Changing a minibinder against a putative zinc protease domain

The target is the putative ATP-dependent zinc protease domain-containing protein from Oceanococcus atlanticus.

Target sequence: MTAGFFTLVLLLTSSASWADDAVETNRTVAGWVERIKLAPWGDTVKAKLDTGAKTSSINALNIERFERDGDDWVRFTLSYETAKDVRKEHTLERPVVRNILIKEHDRENDRRAVVELSFCFAGQIHSTQFSLVDRSKFIYPVLLGRRFLKSATLIDPSATFITEASCKTSDIKDAGQ

Starting binder, a minibinder of 69 residues: QEETEQEREIRQFLQELYNAYKKNGEKALKGFEIELSLEDFEEILKNVRGFSQEEKEELKEIYFLVQRQ

The predicted pose of the binder on its target:
């Protein structure tokens, strides 16, 4: 009389990982400061991964706009200390790919030229837009902004220097052409 | 009343932006970025030389177009 209804209560623990599925990408995990190598020279510099900035920036001096064949160009000197504490300077001419009107902390409104530069980050060659600005008073000559970061990396805010700029020297040289 | 270097740079940016939009429409705006709040941009428009009020109103509309790209 009366078959006992066996109620199996399955406890489903921690099967809800929707956030993990939404975040799964081919992006490298990086600290909030990493070492990169600038193309074509292969100089190792510190870069802050700065989610507060849209456009990346790089320390530049002697920024002079000019016109070449009806196009906007800029001459500038990259200036930085390498990881070995060697001061390096490189004067470049590049097409202006964008102009930015920006206000930063501690600064008045500023018009900046944007150029495309290449670098090694986490074993891969990248190219992104950099605004040119005198950052001589700051520790980090390079800030990597969201325009680059969104497709390249996930940031661990508790870590620094957990990647390696391990690109081949020939690839770094060729990327700077 | 001499224009400062900063004021000249801002005026040049706005002139280039305005001319690019009038010549080539929204696709020209890809060469421009405005990393300012609307309030800061409106303050710039209030003080800039060389634009009519009609041109300043158009620049406000262009500001929103730049933000959407």
């Amino acid at each position: 009389m009366t078959a006992g209804f066996f109620t199996l209560v399955l406890l489903l623990t921690s099967s809800a990982s929707w956030a993990d599925d939404a975040v799964e990408t081919n992006r490298t995990v990086a600290g909030w400061v990493e070492r990169i190598k600038l193309a074509p020279w292969g100089d190792t510099v510190k870069a802050k991964l700065d989610t507060g900035a849209k456009t990346s920036s790089i320390n530049a001096l002697n920024i002079e706009r000019f016109e070449r064949d009806g196009d906007d160009w800029v001459r500038f000197t990259l200036s930085y200390e390498t990881a070995k504490d060697v001061r390096k300077e490189h004067t470049l001419e590049r097409p202006v790919v964008r102009n930015i009107l920006i206000k930063e902390h501690d600064r008045e409104n500023d018009r900046r030229a944007v150029v495309e530069l290449s670098f090694c980050f986490a074993g891969q060659i990248h190219s992104t837009q950099f605004s040119l600005v005198d950052r001589s008073k700051f520790i980090y000559p390079v800030l990597l902004g969201r325009r680059f970061l969104k497709s390249a990396t996930l940031i661990d805010p508790s870590a620094t220097f957990i990647t390696e700029a391990s690109c081949k020297t020939s690839d770094i040289k060729d990327a700077g052409q | 009343q001499e224009e400062t270097e900063q004021e000249r740079e801002i005026r040049q940016f706005l002139q280039e932006l305005y001319n690019a939009y009038k010549k080539n429409g929204e696709k020209a705006l890809k060469g421009f970025e405005i990393e300012l709040s609307l309030e800061d941009f409106e303050e710039i428009l209030k003080n800039v030389r060389g634009f009519s009020q009609e041109e300043k109103e158009e620049l406000k509309e262009i500001y929103f177009l730049v933000q959407r790209q």

All structures and binding outcomes described here are computed predictions, and none has been measured.

Round 1 changes G to A at position 31, in the binder's second helix, where the glycine makes a backbone hydrogen bond with the target's N99. Modeling suggests that the binder gains affinity, and A31 is carried forward. The backbone bond remains, while the binder's E33 trades salt bridges with the target's K54 and R98 for a hydrogen bond to its T55. Alanine is less flexible than glycine and may steady this stretch of backbone.

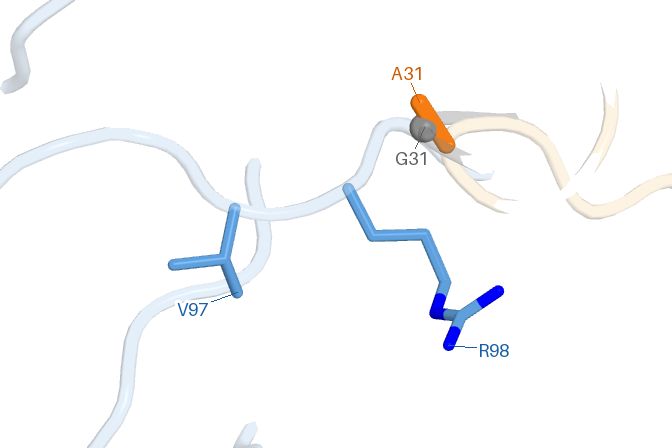
G to A at position 31 near the target's V97 and R98, with the old side chain in gray, the new one in orange and target residues in blue. Dashes in these pictures mark polar contacts in a single prediction; the discussion ignores those that don't recur across predictions.

Round 2 changes A to E at position 31 and D to N at position 40. The alanine holds the backbone bond to the target's N99, and the aspartate, in the third helix, forms a salt bridge with the target's K103. Together the changes yield a looser predicted binder and are dropped. The variant cannot be placed reliably on the target, so there are no contacts to show which change is responsible.

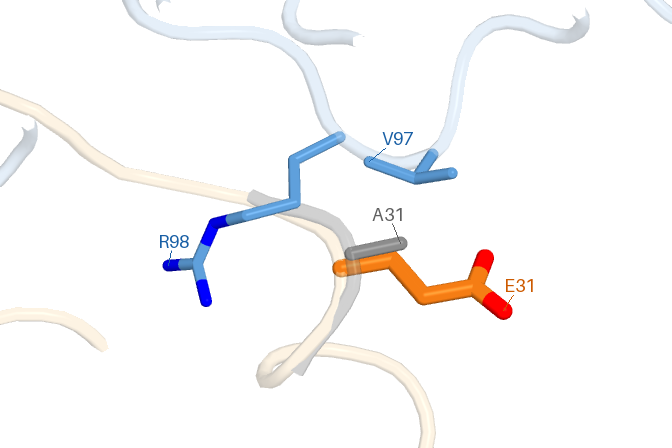
A to E at position 31, with the target's V97 and R98.

Round 3 changes I to V at position 10, in the first helix, where the isoleucine only grazes the target's L101 and N109. The change strongly favors predicted binding, and V10 joins the running best. Although smaller, valine settles against the target's L101. Removing one carbon probably lets the helix sit more snugly against this hydrophobic side chain.

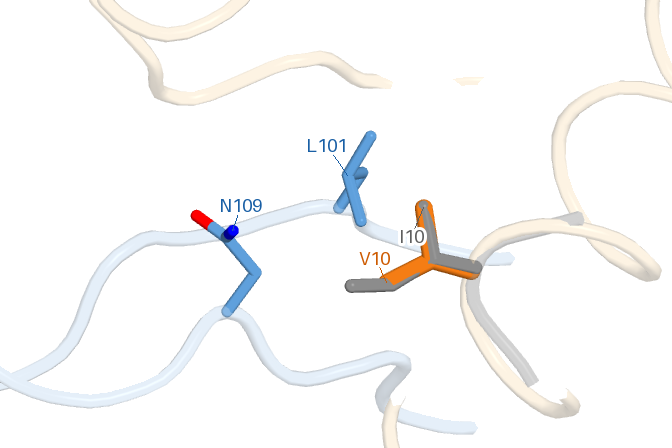
I to V at position 10, with the target's L101 and N109.

Round 4 changes Q to W at position 12, F to Y at position 13 and K to Q at position 30. The glutamine lies against the target's R111, the phenylalanine covers its N99, I100, L101 and R111, and the lysine's backbone bonds to its R98. In this variant the binder's modeled hold is much weaker, and the changes are discarded. No dependable arrangement of the complex emerges. Tyrosine's hydroxyl or tryptophan's bulk might crowd the interface, but the effects cannot be separated.

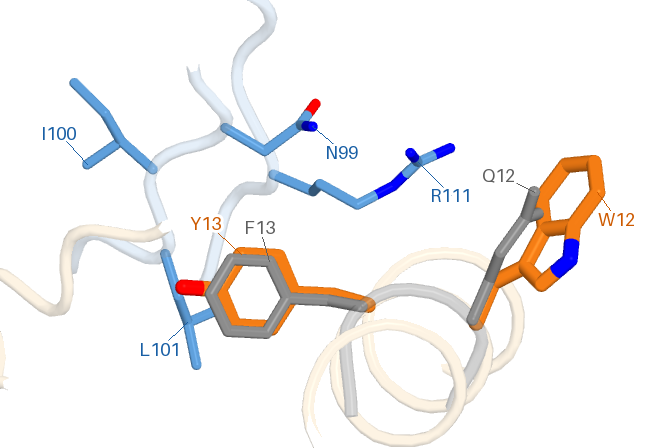
F to Y at position 13 and Q to W at position 12, with the target's N99, I100, L101 and R111.

Round 5 changes Q to K at position 6 and Q to L at position 12. These first-helix glutamines rest against the target's E108 and R111, respectively. With this pair, predicted binding gets better, and both are kept. The new lysine forms a salt bridge with the target's D110, and the leucine lies along its R111. A positive charge suits that acidic stretch, and leucine suits arginine's hydrocarbon stem, so either could contribute.

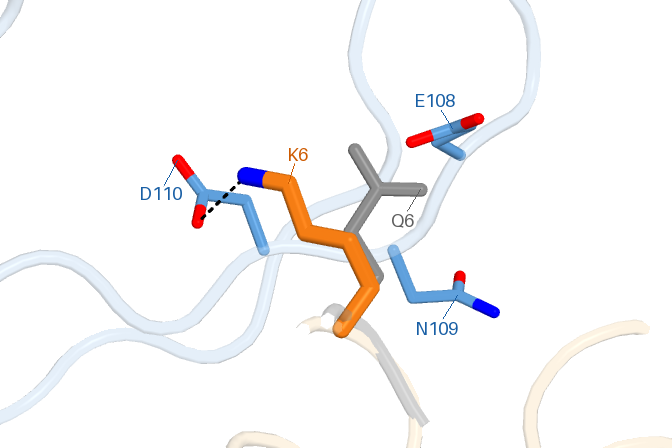
Q to K at position 6, with the target's E108, N109 and D110.

Round 6 changes D to E at position 40, where the aspartate touches the target's K103 and pairs with its charge. The variant is predicted to bind about as tightly as the running best, so D40 stays. The longer glutamate still touches that lysine but loses the salt bridge, which suggests that the bridge adds little.

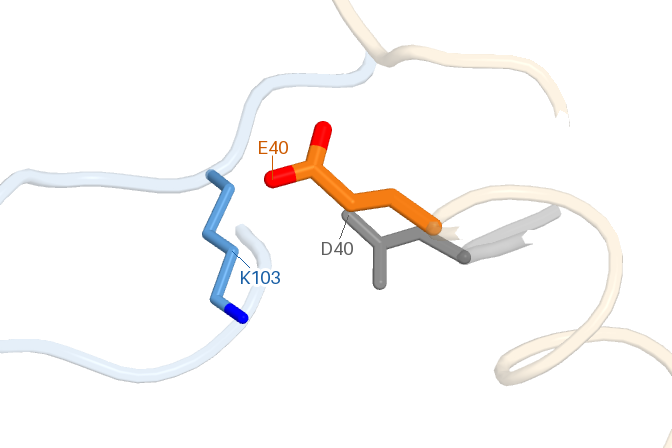
D to E at position 40, with the target's K103.

Round 7 changes F to P at position 32, L to E at position 36 and I to N at position 44. The phenylalanine brushes the target's R98 and N99, the leucine sits against its L101, I102 and K103, and the isoleucine meets its N109. Modeling suggests a large loss of affinity, and the running best stands. The binder finds no well-defined position on the target. Proline can distort a strand, and the other changes replace hydrophobic contacts with polar groups, so each is a plausible cause.

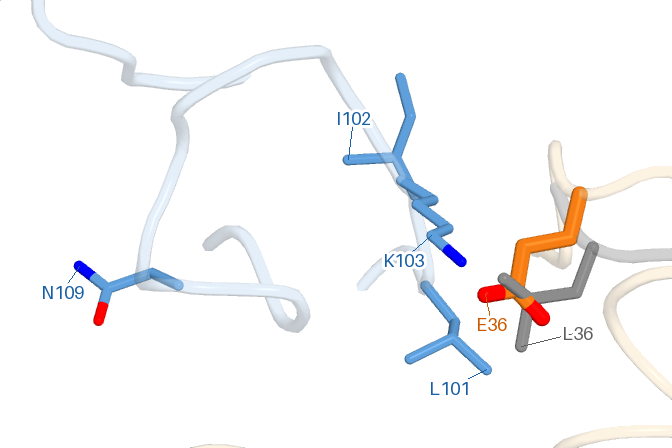
L to E at position 36, with the target's L101, I102, K103 and N109.

Round 8 changes E to W at position 9, where the first-helix glutamate forms salt bridges with the target's R65 and R111 and leans on the latter. This yields a far looser predicted binder and is set aside. The tryptophan leaves both arginines and lies against the target's D110. New contacts elsewhere, including a salt bridge from the binder's K6 to the target's E108, do not compensate. A bulky ring probably fits poorly in this polar spot.

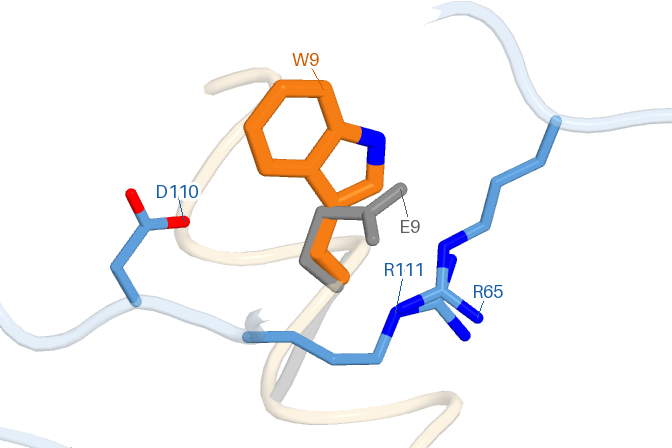
E to W at position 9, with the target's R65, D110 and R111.

Round 9 changes V to I at position 10 and L to A at position 12. The valine contacts the target's L101 and N109, and the leucine its R111. The pair disfavors computed binding and is not kept. Isoleucine retains only the target's N109, and alanine hardly reaches its R111. The result agrees with round 3 on valine, though the shortened side chain at position 12 may also cost something.

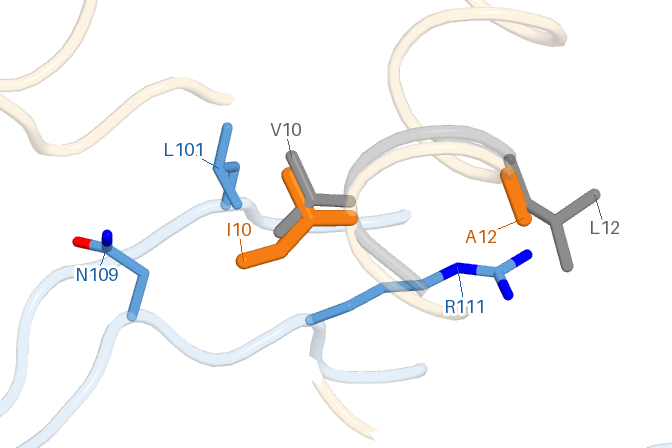
V to I at position 10 and L to A at position 12, with the target's L101, N109 and R111.

Round 10 changes K to Q at position 6, L to W at position 12 and E to L at position 16. The lysine pairs with the target's D110, the leucine lines its R111, and the glutamate bridges to that arginine while sitting near the target's like-charged D72. The variant's predicted hold is much weaker, so all three are dropped. Tryptophan still contacts the arginine, but the binder's Q6 and L16 only skim the target. The lost salt bridges may outweigh any relief from charge repulsion.

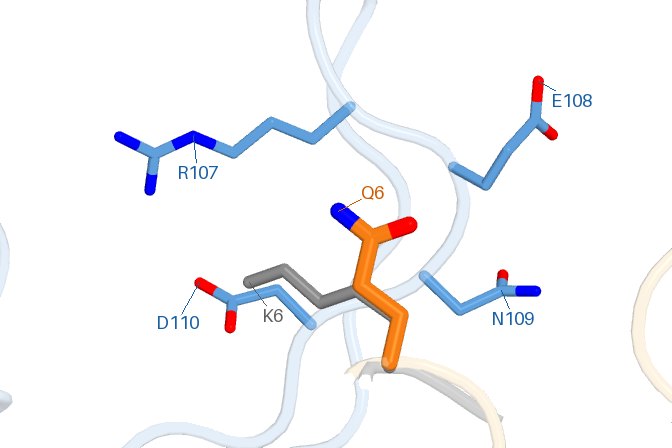
K to Q at position 6, with the target's R107, E108, N109 and D110.

Round 11 changes E to P at position 2, which has no lasting target contact, and I to V at position 44, which touches the target's N109. Predicted binding stays about where it was, and neither is adopted. The proline also makes no lasting contact, and the valine only just reaches the asparagine, so close packing there seems dispensable.

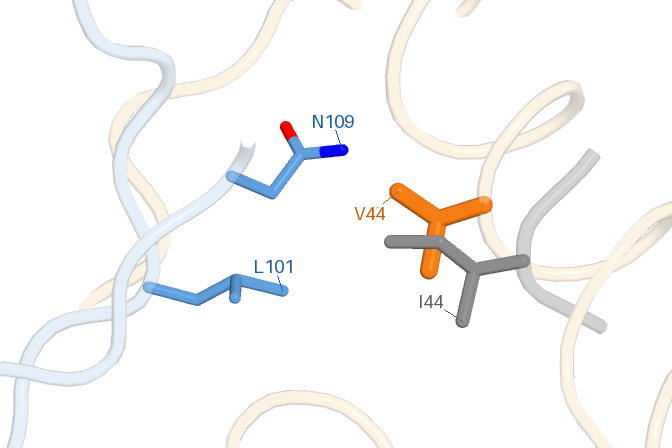
I to V at position 44, with the target's L101 and N109.

Round 12 changes F to A at position 13, whose ring spans the target's N99, I100, L101 and R111. The modeled complex is far less tight than that of the running best, so F13 stays. The alanine variant has no trustworthy placement on the target. Because this change comes alone, it points to the ring as an anchor, probably filling space that a methyl group cannot.

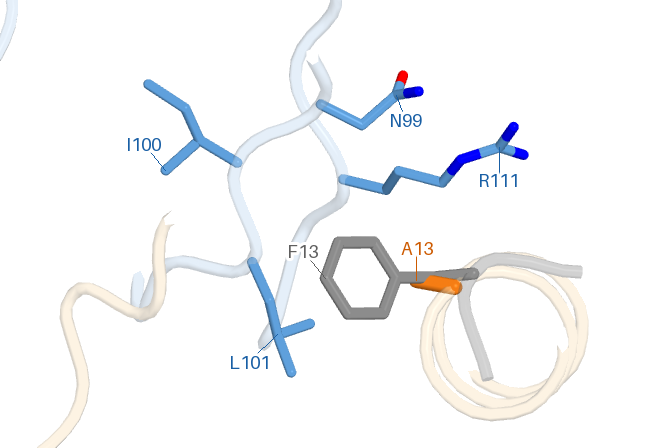
F to A at position 13, with the target's N99, I100, L101 and R111.

Round 13 changes E to Y at position 9, replacing the glutamate that pairs with the target's R65 and R111. Modeling suggests that affinity falls sharply, and the change is rejected. Tyrosine rests against the target's R111 but cannot form salt bridges. As with tryptophan, an aromatic ring seems a poor substitute for a slender, flexible polar side chain.

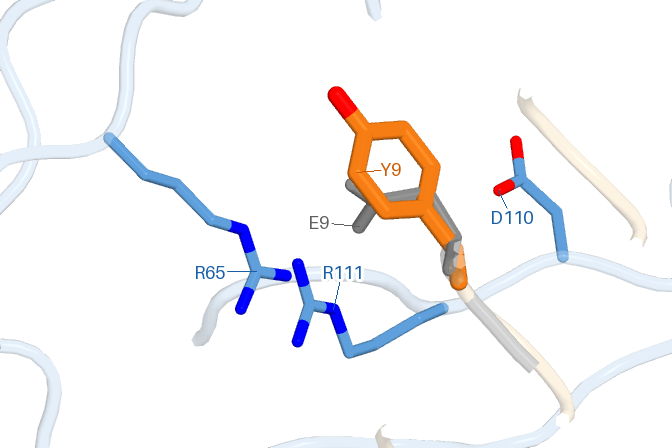
E to Y at position 9, with the target's R65, D110 and R111.

Round 14 changes E to F at position 33, in the binder's strand. The glutamate pairs its backbone with the target's N99 and L101, touches its I100, hydrogen bonds to its T55 and bridges to its R147. The change yields a looser predicted binder, and E33 stays. Phenylalanine keeps the backbone pairing and lies against the target's R98, I100 and R147, while the binder's E35 takes over the side-chain bonds. The binder's F41 also loses contact with the target's L101. This basic patch probably prefers an acid to a ring.

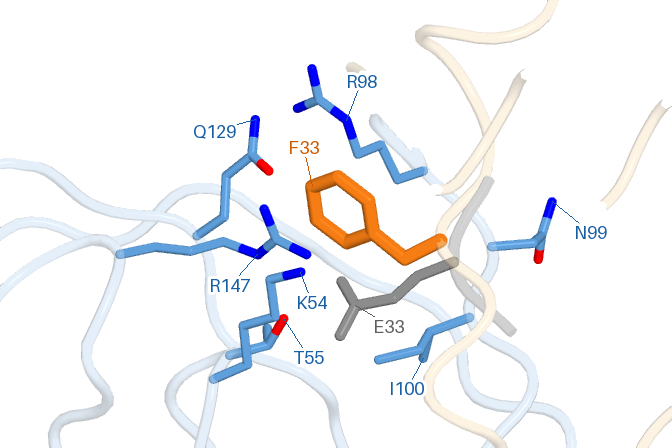
E to F at position 33, with the target's K54, T55, R98, N99, I100, Q129 and R147.

Round 15 changes L to E at position 36, the loop residue that rests on the target's L101, I102 and K103. This strongly disfavors predicted binding, and L36 is retained. Glutamate touches the same residues and even adds a hydrogen bond to the backbone of the target's K103. The likely cost is pulling a charged group out of water and against hydrophobic side chains.

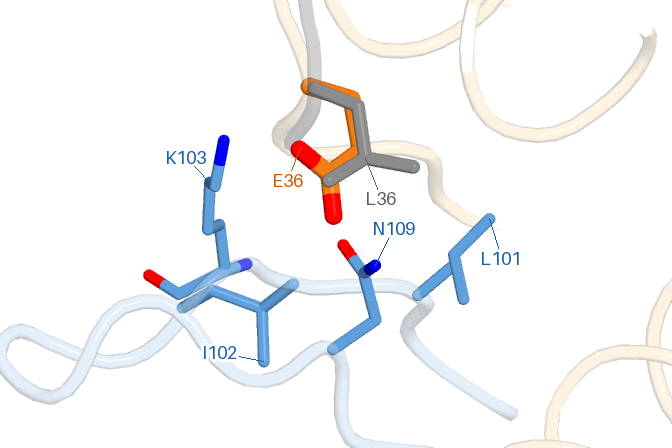
L to E at position 36, with the target's L101, I102, K103 and N109.

Round 16 changes V to L at position 10, L to K at position 12 and I to V at position 34. The old valine meets the target's L101 and N109, the leucine lines its R111, and the isoleucine grazes its L101. The variant's computed hold is much weaker, and nothing is kept. The binder's L10 loses the target's L101, while its V34 still only grazes that residue. The new lysine puts a positive charge beside the target's R111, which also loses its packing with the binder's E9. Repulsion and poorer fit may both contribute.

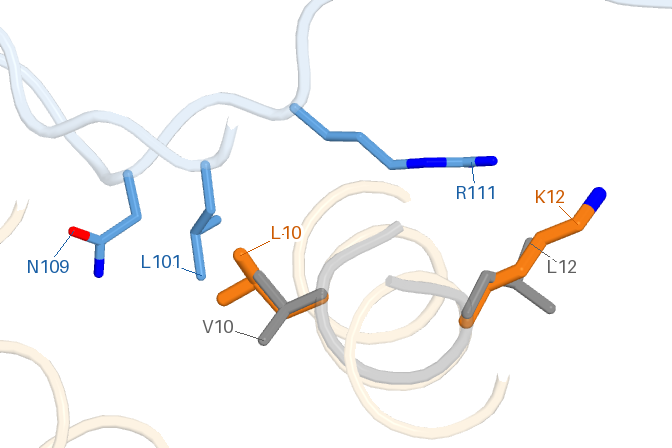
V to L at position 10 and L to K at position 12, with the target's L101, N109 and R111.

Round 17 changes E to D at position 33, D to E at position 40 and Q to L at position 69. The old side chains respectively bond to the target's T55 and R147, pair with its K103 and brush its K54. Predicted binding stays roughly level, leaving the running best in place. The binder's D33 keeps the backbone pairing and bridges to the target's K54, R98 and R147. Its E40 lacks a salt bridge, and its L69 has no steady contact. Either acid seems acceptable at position 33, though gains and losses could be canceling.

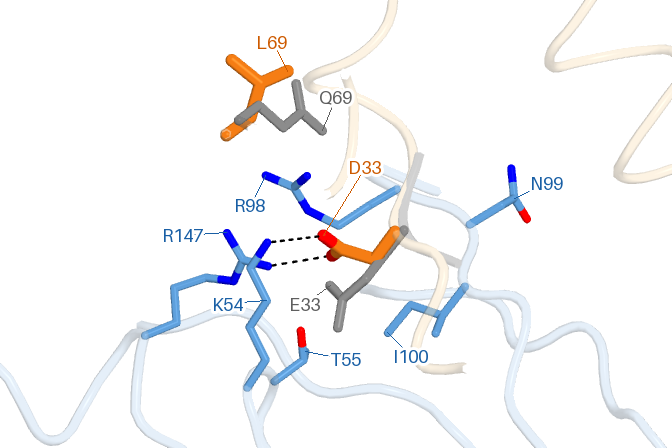
E to D at position 33 and Q to L at position 69, with the target's K54, T55, R98, N99, I100 and R147.

Round 18 changes E to Q at position 9, E to L at position 26 and E to Q at position 35. The first glutamate pairs with the target's R65 and R111, the second has no lasting target contact, and the third lies on the target's I100 and I102 with a backbone bond to its L101. The variant is predicted to bind more tightly than the running best, and all three are kept. The binder's Q9 touches and hydrogen bonds to the target's R111, while positions 26 and 35 behave as before. Elsewhere, the binder's K6 and I34 settle against the target's D110 and L101, and its E33 switches its salt bridge from the target's R147 to R98. No single change can take the credit, but position 9 apparently does not need a charge.

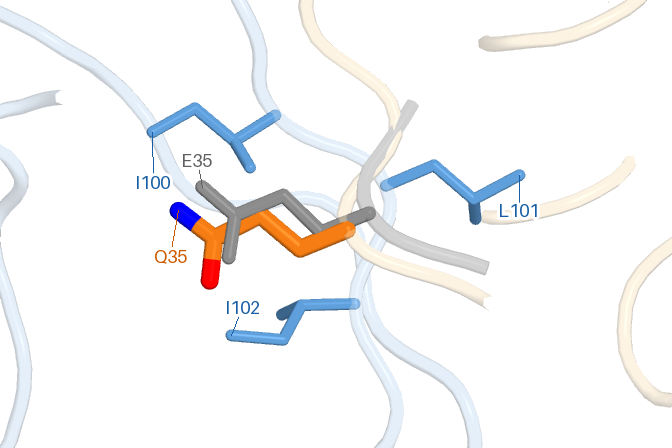
E to Q at position 35, with the target's I100, L101 and I102.

The design from round 18 is the overall best, with predicted binding far better than the start. It carries the new residues K6, Q9, V10, L12, L26, A31 and Q35.

Final binder: QEETEKERQVRLFLQELYNAYKKNGLKALKAFEIQLSLEDFEEILKNVRGFSQEEKEELKEIYFLVQRQ

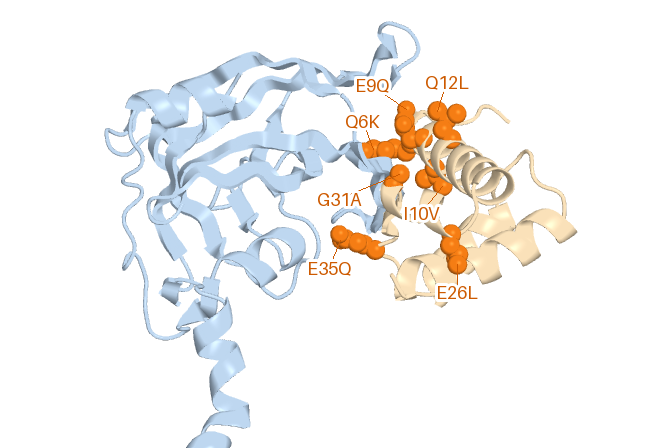
The whole final complex, with the target in pale blue, the binder in pale orange and the side chains that differ from the start as orange spheres.

The predictions favor a binder that pairs its backbone with the target's strand at N99 and L101, using binder positions 31, 33 and 35, and surrounds the target's L101 with well-fitted hydrophobic side chains. The clearest preferences are phenylalanine at binder position 13, leucine at 36 and valine at 10, with alanine preferred to glycine at 31.

Around that core, they favor a slender polar side chain at binder position 9 facing the target's R111, and an acid at 33 facing its basic patch. Lysine at 6, beside the target's D110, and leucine at 12, along its R111, are favored as a pair. The binder's E16 also bridges to that arginine, though its value is not tested alone, and positions 40 and 44 tolerate conservative changes. The predictions argue against aromatic rings at binder positions 9 and 33, shrinking 13 to alanine, enlarging 10, placing an acid at 36 and, less certainly, placing a positive charge at 12.